# Designing a minibinder against ribosomal protein uL22

The chemical problem at this site was to cover a small hydrophobic patch surrounded by arginines and lysines. Nonpolar side chains gain by being buried together, but crowding a charged group without giving it a partner is costly. The target was large ribosomal subunit protein uL22 from the PVC group of bacteria, possibly a single domain of it. All structures and binding outcomes here were predicted by computation, and none came from an assay.

Target sequence: MEVQSELKYARISPLKAQPLARRLKGLSVGEALNIVKATRCKSAALIEKTLKAAVADVENNHKLSAEDFRVKSVAIDAGPGLKRFWSRSRGMVRPVRKRTSHVKVILETEQGGKE

Starting binder, 73 residues: GAERITFDEFIDEVERRLNGNYSERSFERGKRNARYYFRVVAPDGIPADTLADDIEIFMLIMDDDDVDPFEDA

This is the structural model for those sequences.
Amino acid sequence: MEVQSELKYARISPLKAQPLARRLKGLSVGEALNIVKATRCKSAALIEKTLKAAVADVENNHKLSAEDFRVKSVAIDAGPGLKRFWSRSRGMVRPVRKRTSHVKVILETEQGGKE
Amino acid sequence: GAERITFDEFIDEVERRLNGNYSERSFERGKRNARYYFRVVAPDGIPADTLADDIEIFMLIMDDDDVDPFEDA
């Protein structure tokens, strides 16, 4: 059984967040939550938010214990660009990347597929 | 494997790889905040087989800009 949650249009860099996303794969939900709670950065906070939404779905909608789930994957995909205006630093020339990301967390039962 | 390094040894390795290409302020923030991460993932020392990923995660913590690394908002 798989449960997923997605946070669309997150304002984080998908490339920079990949190492953290990769670290969570295969961990129990409890372990993954502990890691993202301890990681003091924006990417971790957004992954935590998405992970908690998936946990709430498991517990509230499916009436299952999140303890029986592990992180199957954390995907951080590039989203469409947004506004291209420079921020508040008028007159400064800065490279503008209007990147957004979609953070998708997929939880699966410990049995994983046909097991 | 079995090979593990201490947090201080890890920081020395990161500093050597950066070779002065960092803001002192960001590096000190990175050191403070990364302790919380490694307390959870590597309480008994940092494994050699995750070192490269852990360095990348340290860089993420150290260079934690807003949603966009160039203050897009």
């Amino acid at each position: 059984m798989e449960v997923q949650s997605e946070l669309k249009y997150a304002r984080i860099s998908p490339l920079k967040a990949q190492p953290l996303a990769r670290r969570l794969k295969g961990l129990s939900v409890g372990e993954a939550l502990n890691i993202v709670k301890a990681t003091r950065c924006k990417s971790a906070a957004l992954i935590e938010k998405t992970l908690k939404a998936a946990v709430a779905d498991v517990e509230n909608n499916h009436k299952l214990s999140a303890e029986d789930f592990r992180v199957k994957s954390v995907a951080i995909d590039a989203g469409p660009g947004l506004k291209r205006f420079w921020s508040r630093s008028r007159g400064m020339v800065r490279p503008v990347r209007k990147r957004t990301s979609h953070v998708k967390v997929i939880l699966e039962t410990e049995q994983g597929g046909k097991e | 494997g079995a090979e593990r390094i201490t947090f201080d040894e890890f920081i020395d390795e990161v500093e050597r790889r950066l070779n002065g290409n960092y803001s002192e302020r960001s590096f000190e923030r990175g050191k403070r905040n990364a302790r919380y991460y490694f307390r959870v993932v590597a309480p008994d020392g940092i494994p050699a087989d995750t070192l490269a990923d852990d360095i990348e995660i340290f860089m993420l913590i150290m260079d934690d800009d807003d949603v966009d690394p160039f203050e897009d908002a």

Initially, the binder's helix 2 lay against target Ile35, Ala38 and Arg40, while its helix 3 covered target Pro19, Leu20 and the neighbouring basic residues. Every mutation below was made in the binder, on the running best.

## p.Ile57Pro and p.Glu71Thr

Predicted affinity fell sharply with p.Ile57Pro and p.Glu71Thr, and no reliable pose emerged. Ile57, in helix 3, had rested on target Pro19, Leu20 and Arg23, whereas loop residue Glu71 had no consistent partner. Proline lacks a backbone NH and disrupts helices, making it the likelier culprit.

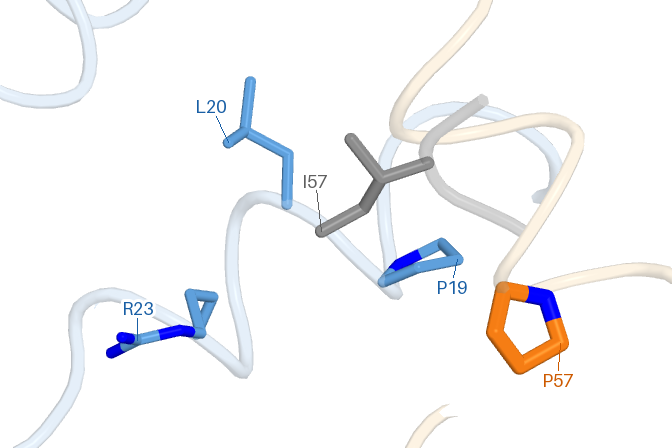
p.Ile57Pro overlaid on the earlier pose by target Pro19, Leu20 and Arg23, with the old side chain gray, the new one orange and target residues blue. Dashes in these pictures mark polar contacts in a single prediction; the text follows the consensus of the predictions, so the two can differ.

## p.Val41Asp, p.Glu56Ile and p.Asp68Tyr

Combining p.Val41Asp, p.Glu56Ile and p.Asp68Tyr ranked far lower and left the binding mode uncertain. Val41 had touched target Ile35, a poor neighbour for a carboxylate. Glu56 had formed a salt bridge with target Arg22, which isoleucine cannot do. Either mismatch could have mattered, while Asp68 had only grazed the target.

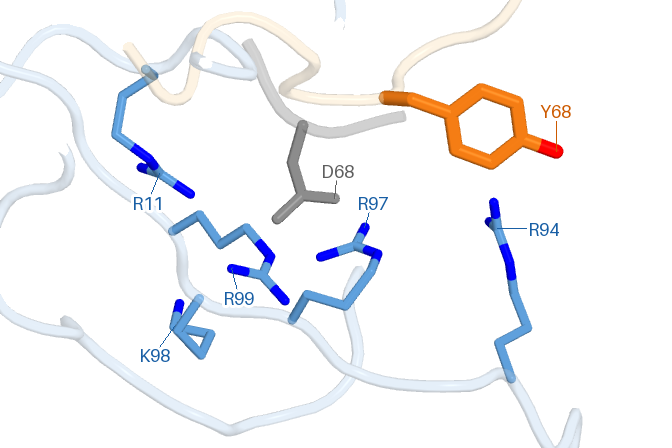
p.Asp68Tyr overlaid on the earlier pose near target Arg11, Arg97, Lys98 and Arg99.

## p.Tyr36Arg and p.Asp68Leu

With p.Tyr36Arg and p.Asp68Leu, predicted affinity was essentially unchanged, so neither was kept. Arg36 still lay against target Arg40, now bringing like charges together. In a shifted pose, Leu68 reached target Arg40, Cys41 and Lys42, but binder Glu56 lost its salt bridge. Gains and losses may have cancelled.

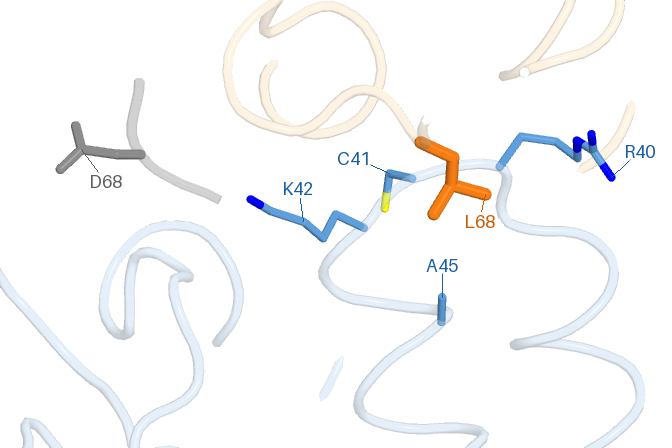
p.Asp68Leu near target Arg40, Cys41 and Lys42, with the old binder overlaid on the new pose.

## p.Asn33Glu and p.Tyr37Phe

Predicted affinity rose with p.Asn33Glu and p.Tyr37Phe, both in helix 2, and this design became the running best. Asn33 had merely touched target Arg40, and glutamate added a salt bridge. Phe37 sat on target Ile35 and Ala38, without the tyrosine's Thr39 contact or backbone hydrogen bond to Ala38. The pose also moved, pairing binder Asp54 with target Arg23. Better charge matching plausibly helped, although neither mutation was tested alone.

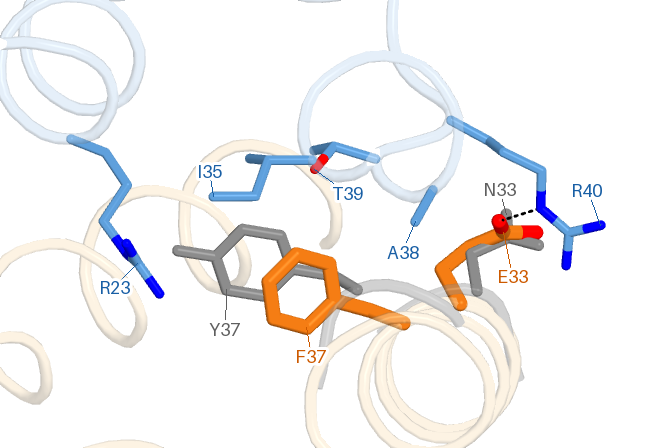
p.Tyr37Phe and p.Asn33Glu beside target Ile35, Ala38, Thr39 and Arg40.

## p.Phe37Thr, p.Thr50Gln and p.Ile57Leu

The design carrying p.Phe37Thr, p.Thr50Gln and p.Ile57Leu was far inferior by the score and could not be placed with confidence. Threonine offered much less surface than Phe37 for target Ile35 and Ala38, and leucine altered the branching that had fitted Pro19 and Leu20. Thr50 had touched target Arg23. Poorer hydrophobic fit seemed a reasonable explanation.

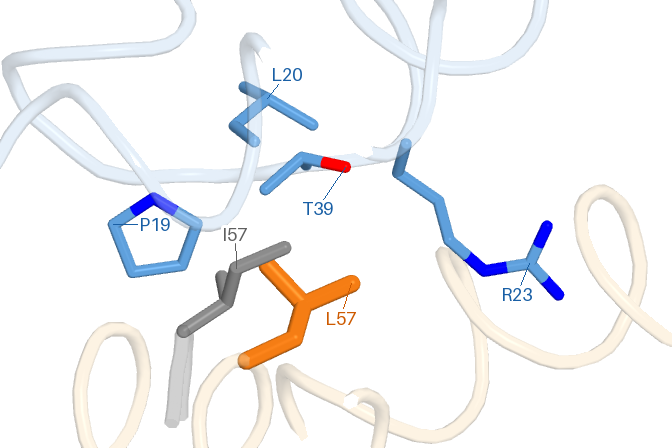
p.Ile57Leu by target Pro19, Leu20 and Arg23.

## p.Val40Lys, p.Thr50His and p.Ala73Gln

Together, p.Val40Lys, p.Thr50His and p.Ala73Gln ranked about level with the running best and were dropped. His50 added a hydrogen bond to the existing contact with target Arg23, while Lys40 only brushed target Ala38, where valine had packed. Position 73 stayed unengaged.

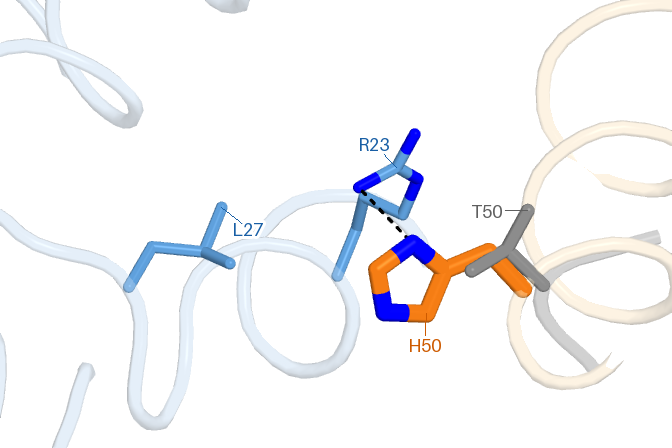
p.Thr50His near target Arg23 and Leu27.

## p.Pro47Leu, p.Leu60Ala and p.Ile61Met

Predicted affinity decreased with p.Pro47Leu, p.Leu60Ala and p.Ile61Met. Leu60 had covered target Lys16 and Pro19, but in the shifted pose the much smaller alanine touched Cys41 instead. Position 61 traded target Cys41 for Thr39, and binder Glu56 lost its bridge to target Arg22. Position 47 lay off the interface, so removing the leucine's bulk at position 60 was a plausible cause.

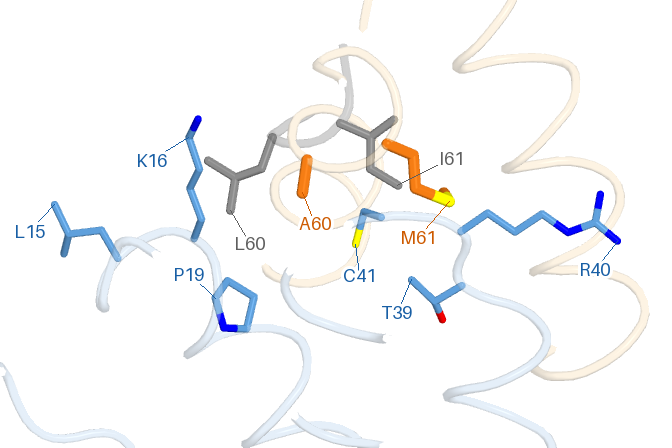
p.Ile61Met and p.Leu60Ala among target Lys16, Pro19, Thr39 and Cys41.

## p.Thr50His, p.Met62Leu and p.Phe70Tyr

A large fall in predicted affinity followed p.Thr50His, p.Met62Leu and p.Phe70Tyr. His50 again hydrogen-bonded to target Arg23, and positions 62 and 70 had no stable partner before or after. Binder Ile61 lost target Cys41, but the contacts hardly explained so steep a drop.

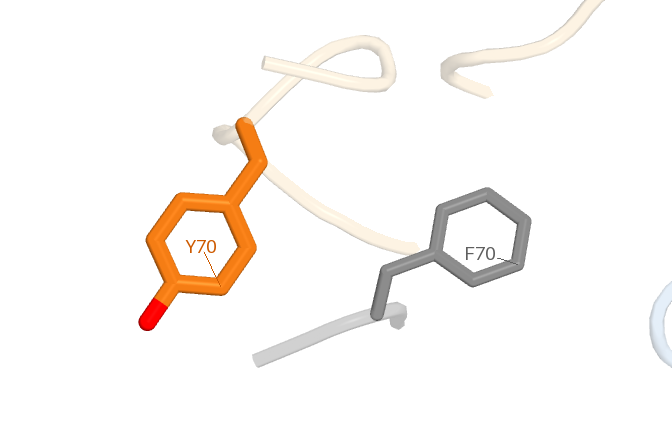
p.Phe70Tyr with the old binder overlaid on the new pose and no target residue close enough to draw.

## p.Glu15Lys and p.Thr50His

Predicted affinity held about steady with p.Glu15Lys and p.Thr50His, leaving the running best in place. The charge reversal in helix 1 lay outside the interface. His50 leaned on target Arg23 much as threonine had, this time without a hydrogen bond, and binder Val40 lost touch with target Ala38.

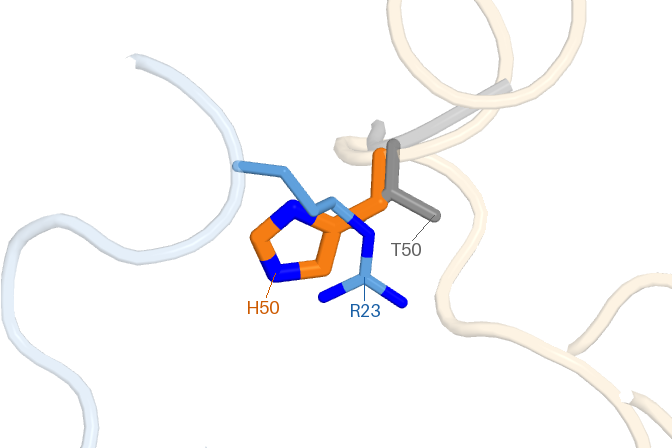
p.Thr50His next to target Arg23.

## p.Ala2Pro, p.Ile61Met and p.Val67Ala

The combination of p.Ala2Pro, p.Ile61Met and p.Val67Ala ranked higher and became the running best. Ile61 had touched only target Cys41, whereas the longer, more flexible methionine spanned Thr39, Arg40 and Cys41. Neither Pro2 nor Ala67 held a lasting contact, so Met61 was the most visible candidate. Its earlier appearance in a lower-ranking design, alongside p.Leu60Ala, suggested that any benefit depended on its neighbours.

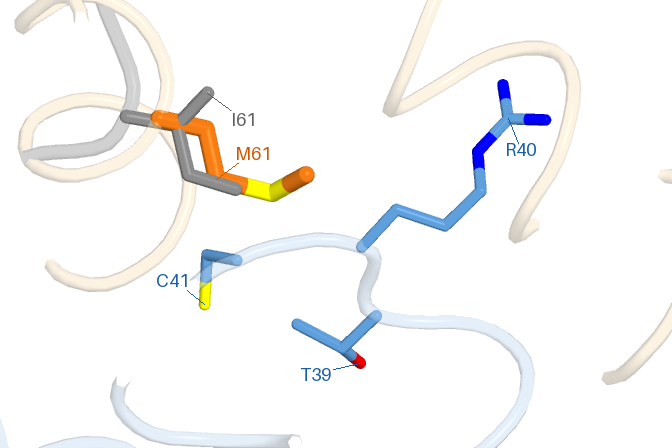
p.Ile61Met against target Thr39, Arg40 and Cys41.

## p.Ile57Met and p.Glu71Gly

Predicted affinity decreased steeply with p.Ile57Met and p.Glu71Gly, and the pose became unreliable. Glu71 had only skimmed target Lys98, while Ile57 had sat on Pro19, Leu20 and Arg23. Proline, leucine and now methionine had all appeared here in much weaker predictions. That hinted at a need for isoleucine's particular shape, though other mutations always came along.

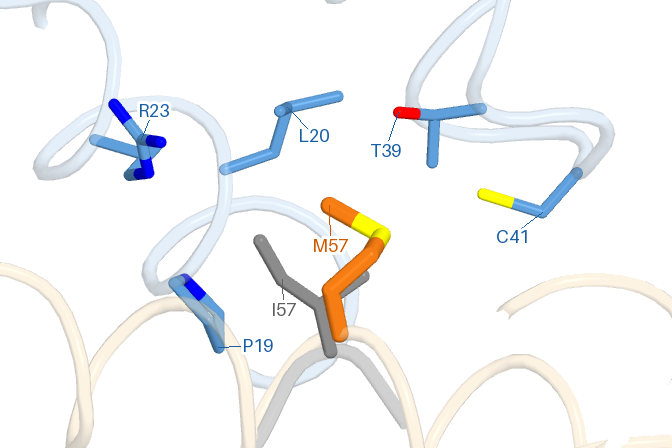
p.Ile57Met overlaid on the earlier pose by target Pro19, Leu20 and Arg23.

## p.Glu33Ile, p.Asp53Asn and p.Leu60Tyr

Introducing p.Glu33Ile, p.Asp53Asn and p.Leu60Tyr gave a design far inferior by the score. Ile33 still touched target Arg40 but could not pair with its charge. Asn53 replaced the salt bridge to target Arg22 with hydrogen bonds to Arg22 and the Pro19 backbone. Tyr60 extended its contacts to target Leu15, and the pose moved, taking binder Met61 off target Arg40. The new contacts apparently could not make up for the lost charge pairing.

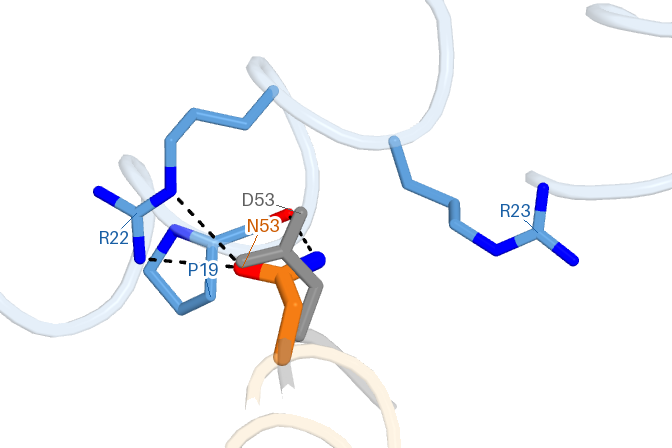
p.Asp53Asn near target Pro19, Arg22 and Arg23.

## p.Tyr36Phe, p.Phe37Gly and p.Asp65Ser

With p.Tyr36Phe, p.Phe37Gly and p.Asp65Ser, the design ranked far lower and had no dependable pose. Tyr36 had lain on target Ala38 and Arg40, and Asp65 had been peripheral. Glycine was the most drastic change, removing the ring that covered target Ile35 and Ala38 and probably loosening helix 2.

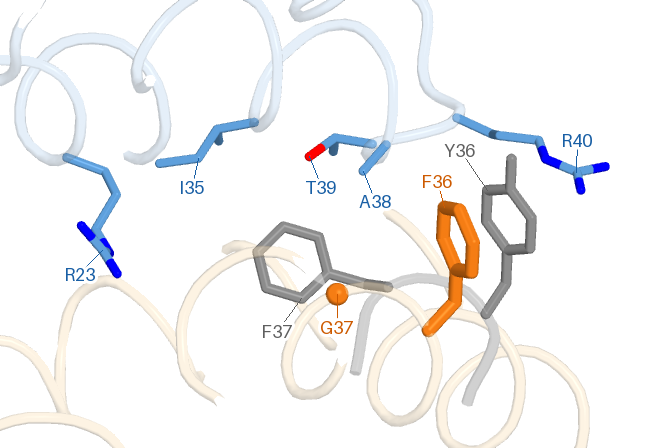
p.Phe37Gly and p.Tyr36Phe by target Ile35, Ala38 and Arg40.

## p.Tyr36Lys, p.Glu56Phe and p.Phe70Tyr

Predicted affinity fell heavily with p.Tyr36Lys, p.Glu56Phe and p.Phe70Tyr, again without a trustworthy pose. Lys36 put a positive charge where tyrosine had met target Arg40, although arginine had been tolerated there earlier. Phe70 had scarcely touched the target. Suspicion therefore leaned toward Phe56, a bulky ring replacing an acid paired with target Arg22.

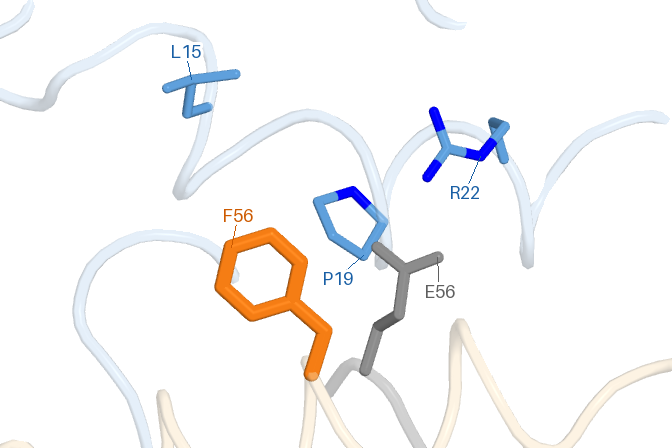
p.Glu56Phe near target Leu15, Pro19 and Arg22.

## p.Ile46Phe, p.Asp65Glu and p.Glu71Met

The set p.Ile46Phe, p.Asp65Glu and p.Glu71Met also ranked far lower. Position 46 stayed off the target, position 65 lost its faint contact with target Cys41 and Lys42, and position 71 grazed Lys42 instead of Lys98. A pose shift separated binder Met61 from target Arg40, but these small changes left the size of the loss unexplained.

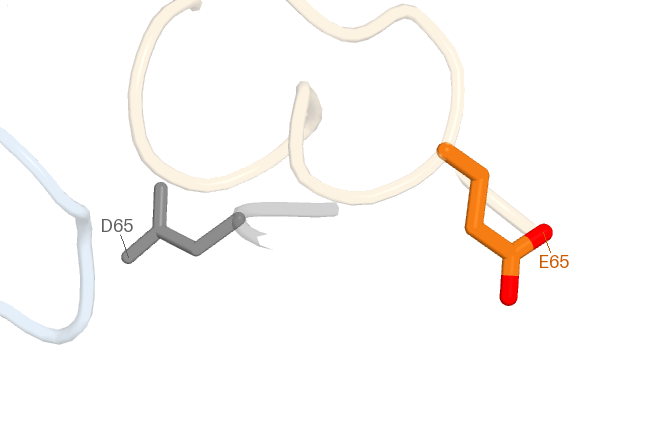
p.Asp65Glu with the old binder overlaid on the new pose and no target residue within drawing range.

## p.Ala48Val, p.Thr50His and p.Phe70Tyr

Predicted affinity increased with p.Ala48Val, p.Thr50His and p.Phe70Tyr, and all were kept. Tyr70 settled against target Lys98, whereas phenylalanine had only brushed Val96. His50 retained the contact with target Arg23, and Val48 had no steady partner. Aromatic rings suit lysine's long side chain, but His50 and Tyr70 had also appeared together in a far lower-ranking design, so any contribution seemed to depend on context.

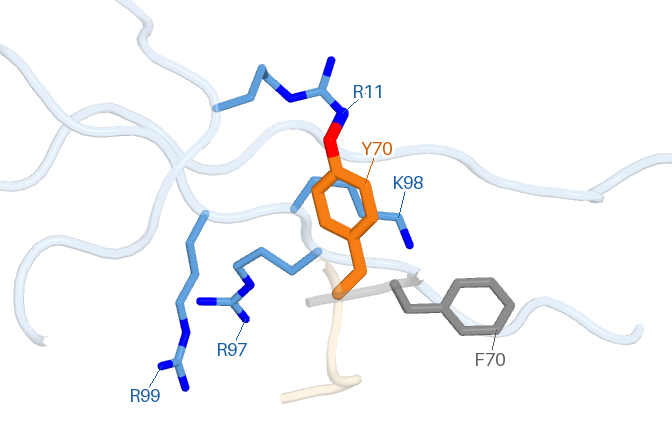
p.Phe70Tyr near target Arg97, Lys98 and Arg99, with the old binder overlaid on the new pose.

## What this target wants from a binder

That last design was the overall best, ranking far higher than the start with a confidently predicted interface. It carried p.Ala2Pro, p.Asn33Glu, p.Tyr37Phe, p.Ala48Val, p.Thr50His, p.Ile61Met, p.Val67Ala and p.Phe70Tyr.

Final binder: GPERITFDEFIDEVERRLNGNYSERSFERGKREARYFFRVVAPDGIPVDHLADDIEIFMLMMDDDDADPYEDA

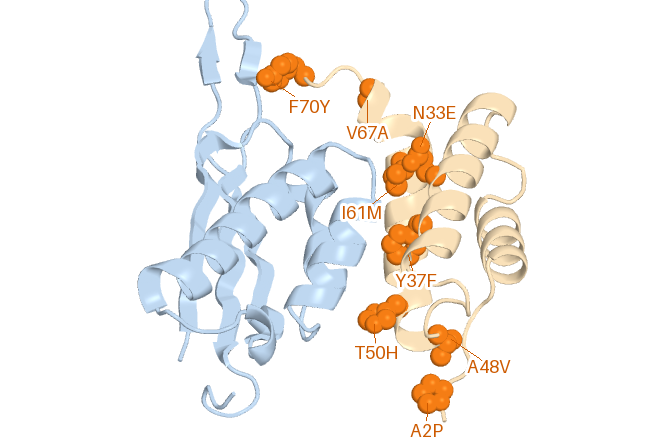
The final complex, with the target pale blue, the binder pale orange and side chains differing from the start as orange spheres.

The predictions favored a closely fitted hydrophobic centre. Binder Phe37 and Val41 covered target Ile35, Ile57 and Leu60 covered target Pro19, and Met61 stretched from target Thr39 to Cys41. Around that centre they favored acids: binder Glu33 for target Arg40, Asp53 and Glu56 for Arg22, Asp54 for Arg23, Asp64 for Lys16 and Asp72 for Arg94. Binder Tyr36, His50 and Tyr70 laid rings against basic side chains at the edge, though the evidence for needing them was weaker.

Because mutations always came in groups, these preferences remained inferences. The predictions argued against shrinking binder positions 37 or 60, replacing Ile57 even with a similar residue, putting a charge at 41, or neutralizing the acids at 33, 53 and 56.